Researcher: The target is an archaeal thiamine-binding protein domain-containing protein.

Target sequence: MIIAEISVVPVGTNSTSLSEYIAAAVSKIKEKNIKYKVSSMGTQVEVKDLEELFEVVKAAHEAVINKGADRVYTTVTIDDRRDVDKSLEERVDAVKEKLK

Starting minibinder: GSDDDDDGRETDLEIVLRSAKGNKATISLTYDEEDRSFDARLESADDDEALQEAAIDLADDLQDAWDENGGDFDSIFDFLAFLLS

Computed backbone of the complex, before any changes:
Amino acid sequence: MIIAEISVVPVGTNSTSLSEYIAAAVSKIKEKNIKYKVSSMGTQVEVKDLEELFEVVKAAHEAVINKGADRVYTTVTIDDRRDVDKSLEERVDAVKEKLK
Amino acid sequence: GSDDDDDGRETDLEIVLRSAKGNKATISLTYDEEDRSFDARLESADDDEALQEAAIDLADDLQDAWDENGGDFDSIFDFLAFLLS
Repeated sequence: MIIAEISVVPVGTNSTSLSEYIAAAVSKIKEKNIKYKVSSMGTQVEVKDLEELFEVVKAAHEAVINKGADRVYTTVTIDDRRDVDKSLEERVDAVKEKLK
Repeated sequence: GSDDDDDGRETDLEIVLRSAKGNKATISLTYDEEDRSFDARLESADDDEALQEAAIDLADDLQDAWDENGGDFDSIFDFLAFLLS
């Protein structure tokens, strides 16, 4: 189980409509049928793996663009609390395997 | 003037890795959609040599993967999902 926080912010002069852009992003997160919690810092999600996480992030990011934002600043903080020593070695090996 | 010309979309990601002992390392990933520039680096790490070394290796491997294969992916998120899954 991975816990992450997703923040998708339109960048520009239309800050008065920020809540509409946030609602568009949250709506797409809601459609993914995952546990989520909206907060002032962003939307916390619980996902099974990183592939699911980045599918959710992509959907939220594009929702803000489709809402009319020309510039979007997307931040994802991923708290992966699995065994880091073994997990890091597995990730390094997996990256090298996928690059050959 | 028109300052919104050529403005890109930026993606900032932090990957926090924790050891079984609770030590952590943070890798910062920054992607600019306009330039298609990607930067992966160790941002911070607790005093744990194995953790620090593994985190640096991961950041370097992500950077190398982007430099070699980033053009194969339409989205930075597809790239990351492929490599980190």

Modeller: Every structure and binding effect here is inferred by computation, not measured.

Researcher: Do L13M, S19R, F77L and F82I together weaken or strengthen binding?

Modeller: They weaken it in the prediction, which finds no reliable pose. In the starting design, our template, binder Phe77 rests against target Val57, Lys58 and His61, binder Leu13 against target Phe54 and Val76, and binder Phe82 against target Lys98. Reshaping these side chains may spoil the fit, but no single substitution can be blamed.

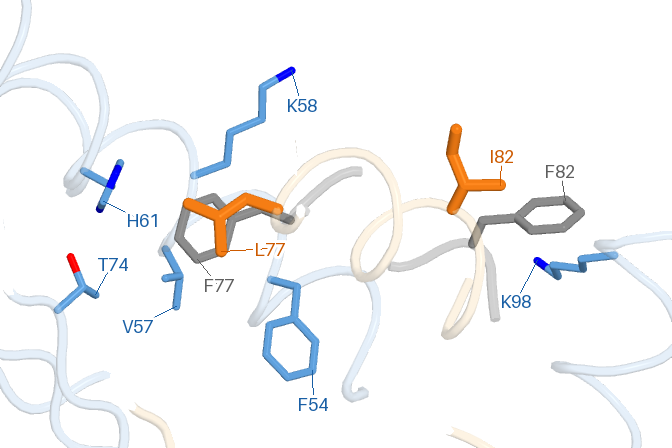
F77L and F82I, with old side chains gray, new ones orange, and target residues including Phe54, His61 and Lys98 blue. In every panel, a dashed line is a polar contact in that particular model; only those that persist from model to model count as bonds in the text.

Researcher: After R18Q and A81R, does the binder bind more or less avidly?

Modeller: Less avidly, the model suggests, and its placement becomes uncertain. Binder Arg18 forms a salt bridge with target Asp79, which neutral glutamine cannot make. A81R also puts a long, charged side chain near target Phe54. Either could contribute.

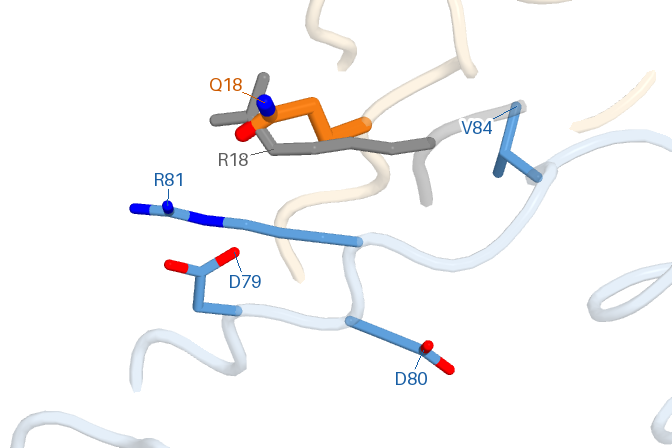
R18Q beside target Asp79, Asp80, Arg81 and Val84.

Researcher: Would R9D with R18K compromise the binder's hold?

Modeller: Unlikely; the predicted hold stays about the same, and we keep the template. Binder position 9 loses target Ile65 and Asp70. Binder Lys18 gives up the salt bridge but meets target Thr77 and makes a backbone hydrogen bond with target Ile78, while binder Glu14 gains contacts along that same target strand. Gains and losses may cancel.

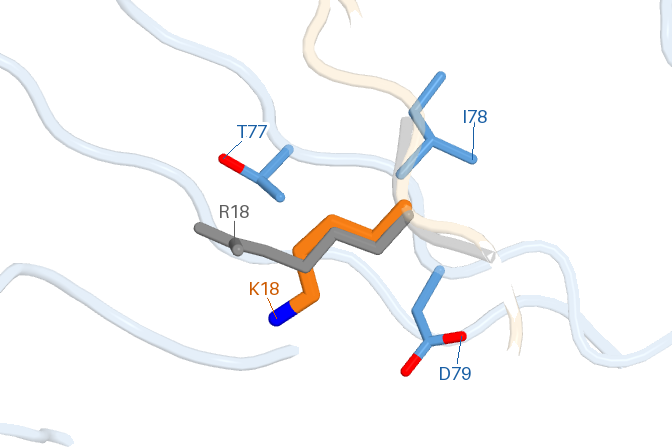
R18K with target Thr77, Ile78 and Asp79, the old binder laid onto the new pose.

Researcher: How do V16I and S19N alter recognition of the target?

Modeller: Predicted recognition improves greatly, and this variant becomes the template. Binder Ile16 keeps valine's backbone bonds to target Ile78 and Asp80, and binder Asn19 only grazes the target. Elsewhere, binder Thr11 and Ala81 now meet target Thr74 and Phe54, respectively. Isoleucine retains the branching that suits a strand and adds hydrophobic surface, but the contacts don't fully explain so large a gain.

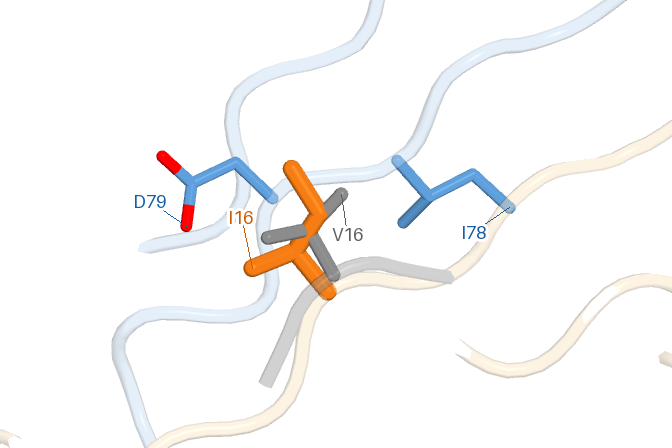
V16I beside target Ile78 and Asp79.

Researcher: Is the variant with T11S, L13W, E14V and F82E predicted to bind more strongly?

Modeller: No, it is predicted to bind far more weakly, with no dependable pose. Binder positions 11, 13 and 14 lie in the strand that pairs with the target's strand, where bulky tryptophan might crowd the junction. F82E also replaces a ring lying against target Lys98 with a charge. These effects can't be separated.

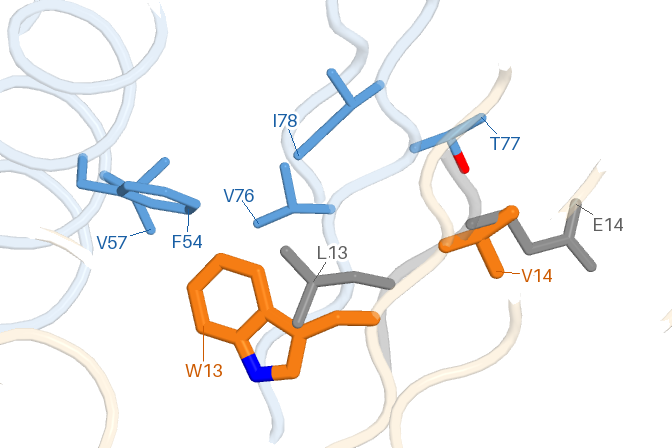
E14V and L13W with target Phe54, Val57, Val76, Thr77 and Ile78.

Researcher: Say we engineer in R9Y and I16F. Gain, loss, or no real change?

Modeller: A large predicted loss. Binder Tyr9 keeps target Ile65 and adds Val72. Binder Phe16 leans on target Thr77 and keeps the backbone bond to Ile78, but loses the one to Asp80. The ring may fit the paired strands less well than isoleucine. New contacts with target Leu88, Val95 and Leu99 apparently don't compensate.

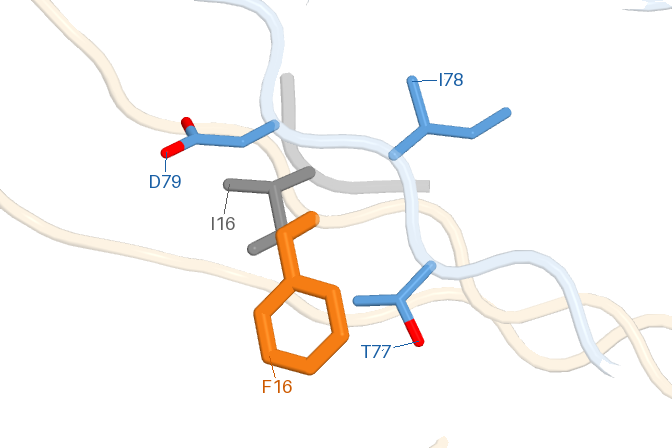
I16F beside target Thr77, Ile78 and Asp79.

Researcher: Do D4E and L83A weaken or strengthen binding?

Modeller: They weaken modelled binding sharply. Binder position 4 has no lasting target contact either way. Leu83, in the binder's third helix, sits against target Leu99, whereas alanine only brushes target Val95. Lost hydrophobic bulk is the likelier cause. Binder Glu10 and Asp12 also lose hydrogen bonds to the target strand.

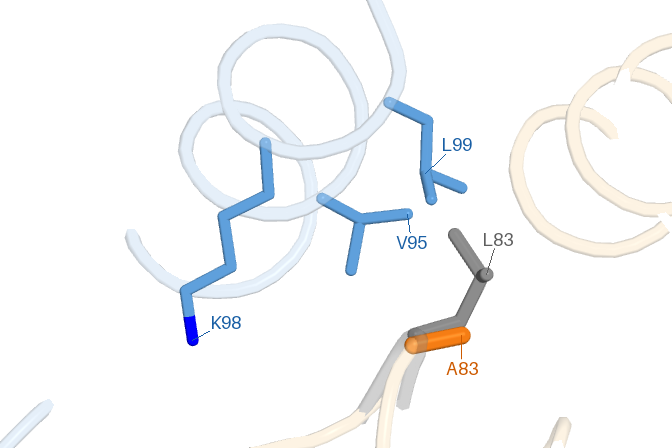
L83A with target Val95, Lys98 and Leu99.

Researcher: After D3H and I16E, is binding more or less avid?

Modeller: Far less avid, by prediction, and the binder can't be placed with confidence. Binder Asp3 has no steady partner on the target, so suspicion falls on position 16. Although binder Ile16 bonds through its backbone, glutamate favors strands less and would bring negative charge near target Asp79.

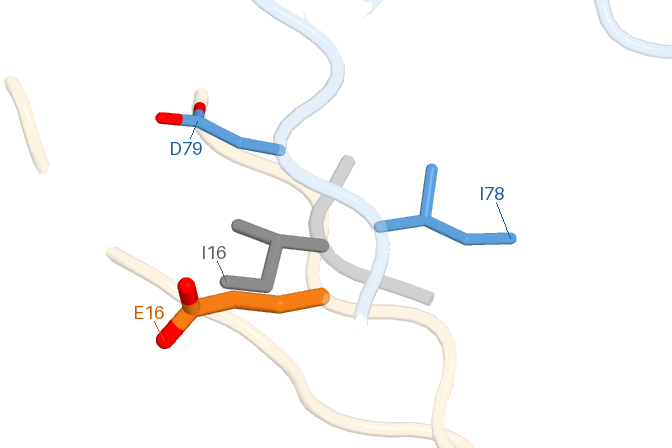
I16E beside target Ile78 and Asp79.

Researcher: Would R9L, D12N, L58V and F77N compromise the hold?

Modeller: Yes, a severe loss is expected, and no clear pose emerges. Binder Phe77 covers target Phe54, Val57, Lys58 and His61, a patch that small, polar asparagine would probably fill poorly. But binder Asp12 hydrogen-bonds to target Tyr73, and binder Arg9 and Leu58 touch target Ile65 and Val95, respectively, so the damage may be shared.

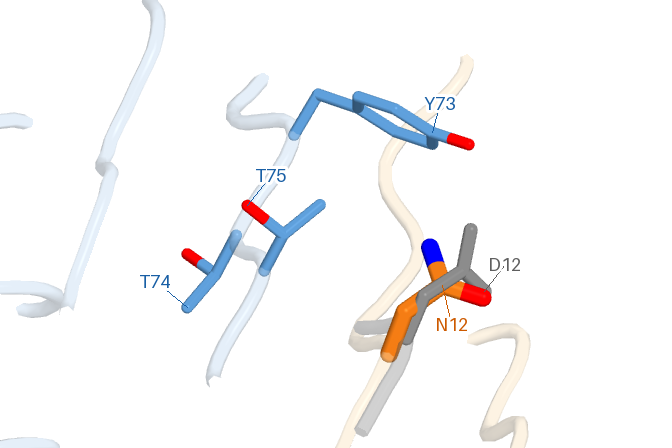
D12N with target Tyr73, Thr74 and Thr75, the variant laid onto the template's pose.

Researcher: How do E10T, D35P, A81L and F82Y alter recognition?

Modeller: Computed recognition improves, and all four enter the template. Binder Leu81 keeps alanine's contacts with target Glu51 and Phe54 and extends to Glu55, plausibly covering that helix better. Binder Thr10 loses its backbone pairing, Tyr82 loses the hydrogen bond to target Lys98, and binder Pro35 makes no lasting contact. The pose also shifts, with binder Asp12 forming a salt bridge to target Arg71, so leucine can't take sole credit.

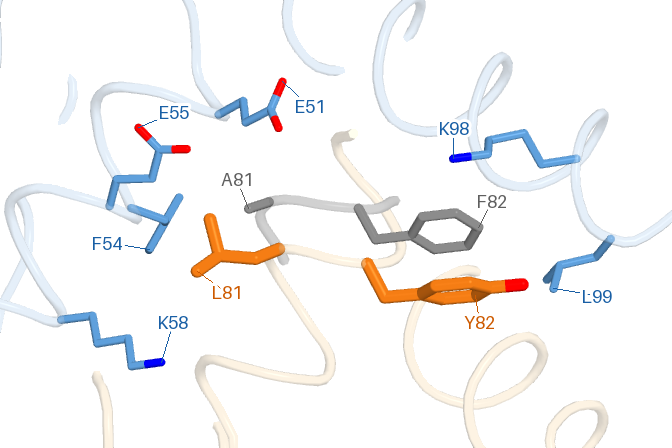
A81L and F82Y with target residues including Glu51, Phe54, Glu55 and Lys98.

Researcher: Is the I15R and L84R variant predicted to bind more strongly?

Modeller: No, much more weakly, without a trustworthy modelled pose. Binder Ile15 and Leu84 both press on target Phe54, and the latter also meets target Leu50 and Glu51. Arginines would probably bury charge in this largely hydrophobic patch.

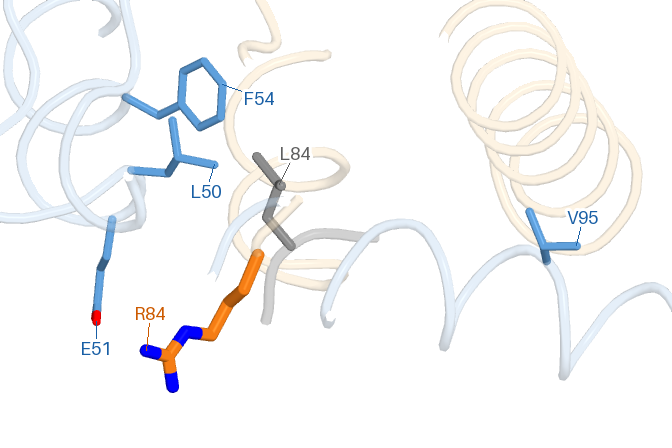
L84R with target Leu50, Glu51, Phe54 and Val95.

Researcher: Say we introduce G1S and A54I. Gain, loss, or no real change?

Modeller: A predicted gain, and both join the template. Binder position 1 stays off the interface. Ile54, in the binder's second helix, just grazes target Glu89, where alanine has no lasting contact. Binder Leu17 and Leu83 even lose contact with target Leu88 and Val95, respectively. The contacts don't explain this improvement.

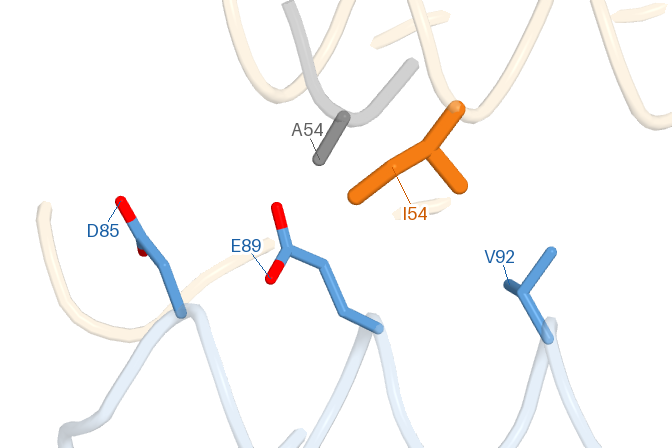
A54I with target Asp85, Glu89 and Val92.

Researcher: Do L80W and S85K weaken or strengthen binding?

Modeller: They are predicted to weaken it. Binder Trp80 still meets target Phe54, and binder Lys85 keeps the backbone hydrogen bond to target Lys98. Contacts are even added elsewhere, so the cause is unclear. Tryptophan may be too bulky, or the two lysines may repel.

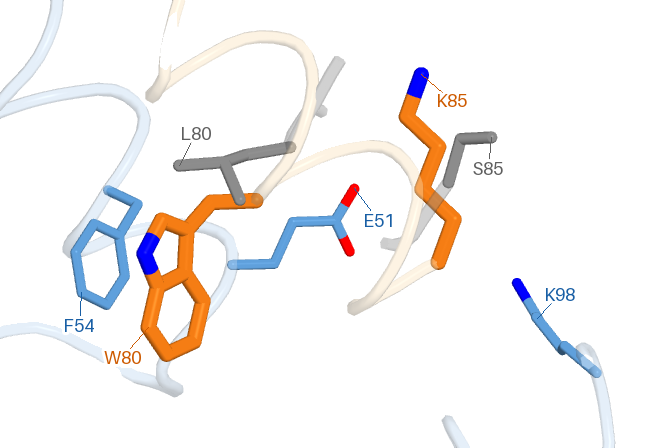
S85K and L80W with target Glu51, Phe54 and Lys98.

Researcher: After T11K, R18I, D57N and L83G, does the binder bind more or less avidly?

Modeller: Much less avidly in the model, with no settled pose. Binder Thr11 and Asp57 hardly reach the target, making the other substitutions likelier causes. Isoleucine cannot reproduce binder Arg18's salt bridge to target Asp79. Glycine removes the side chain lying on target Leu99 and may loosen the binder's helix.

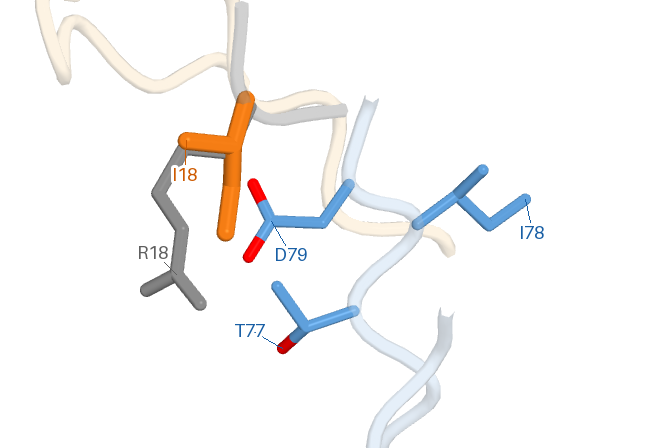
R18I with target Thr77, Ile78 and Asp79, the variant laid onto the template's pose.

Researcher: Would E68D and L83V compromise the hold?

Modeller: Unlikely; the expected hold is about the same, so the template stays. Binder position 68 skims target Leu99 either way. Binder Val83 trades leucine's contact with target Leu99 for Val95, one turn along the same helix. This suggests that a hydrophobic side chain reaching either residue is enough.

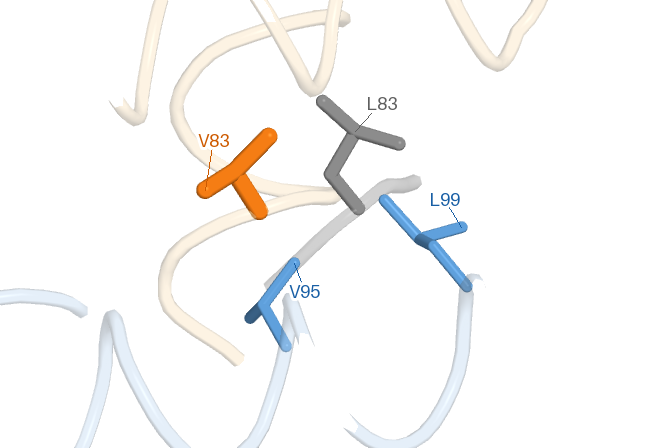
L83V with target Val95 and Leu99.

Researcher: How do F77H and L81Y alter recognition?

Modeller: Predicted recognition worsens greatly, leaving the pose unresolved. Binder Phe77 and Leu81 lie along one target helix, from Glu51 to His61. Histidine is more polar than phenylalanine, and tyrosine is larger and more polar than leucine, so either could disturb that packing.

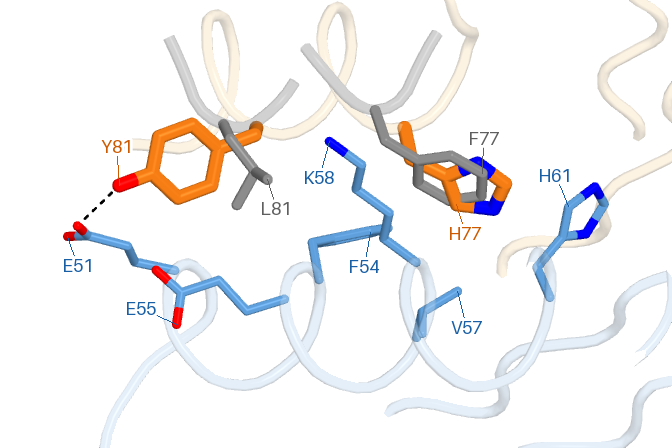
F77H and L81Y with target Glu51, Phe54, Glu55, Val57, Lys58 and His61.

Researcher: Is the D61S and L81F variant predicted to bind more strongly?

Modeller: No, the prediction is weaker binding. Binder Phe81 keeps target Phe54 and Glu55 but exchanges Glu51 for Lys58, perhaps because a rigid ring fits differently from leucine. Binder Asp61 rests against target Lys96, whereas serine only brushes it and lacks the complementary charge.

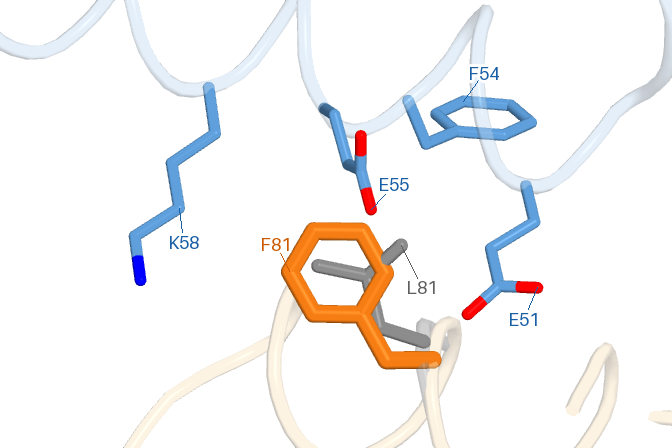
L81F with target Glu51, Phe54, Glu55 and Lys58.

Researcher: Say we combine L58F with D61S. Gain, loss, or no real change?

Modeller: No real change is predicted, and neither is kept. Binder Leu58 scarcely reaches target Val92, while phenylalanine settles against both Val92 and Val95. Binder Ser61 again has only glancing contacts. That points toward L81F as the previous variant's problem, unless binder Phe58 is offsetting a cost of D61S.

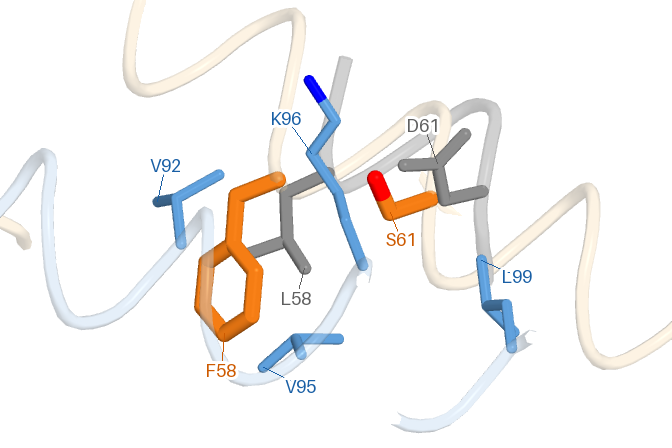
L58F and D61S with target Val92, Val95, Lys96 and Leu99.

Researcher: Which design is best overall?

Modeller: The template carrying G1S, E10T, V16I, S19N, D35P, A54I, A81L and F82Y. It is predicted to bind far better than the start, with a confidently modelled interface.

Final sequence: SSDDDDDGRTTDLEIILRNAKGNKATISLTYDEEPRSFDARLESADDDEALQEIAIDLADDLQDAWDENGGDFDSIFDFLLYLLS

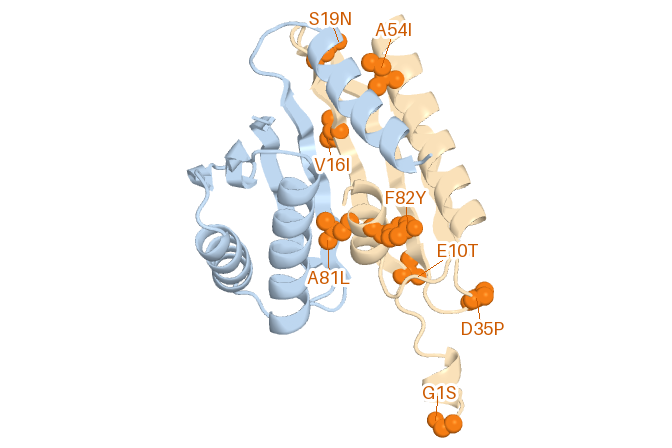
The final complex, with the target pale blue, the binder pale orange and side chains that differ from the start as orange spheres.

Researcher: What does this target want from a binder?

Modeller: The predictions favor a binder strand whose positions 14, 16 and 18 pair with the target backbone from Thr74 to Ile78. Binder position 16 seems to suit a branched hydrophobic residue such as isoleucine, and position 18 arginine or lysine, near target Asp79.

They also favor hydrophobic cover for the target helix around Phe54, supplied by binder Ile15, Phe77, Leu80, Leu81 and Leu84, alongside a salt bridge from binder Asp78 to target Lys58. Leucine or valine at binder position 83 serves the target helix bearing Val95 and Leu99.

Because the substitutions come in groups, what to avoid is an inference. On the binder, the predictions disfavor charge at 15, 16, 81 or 84, aromatic rings at 16, 80 or 81, smaller or more polar replacements for Phe77, neutral residues at 18, and alanine or glycine at 83.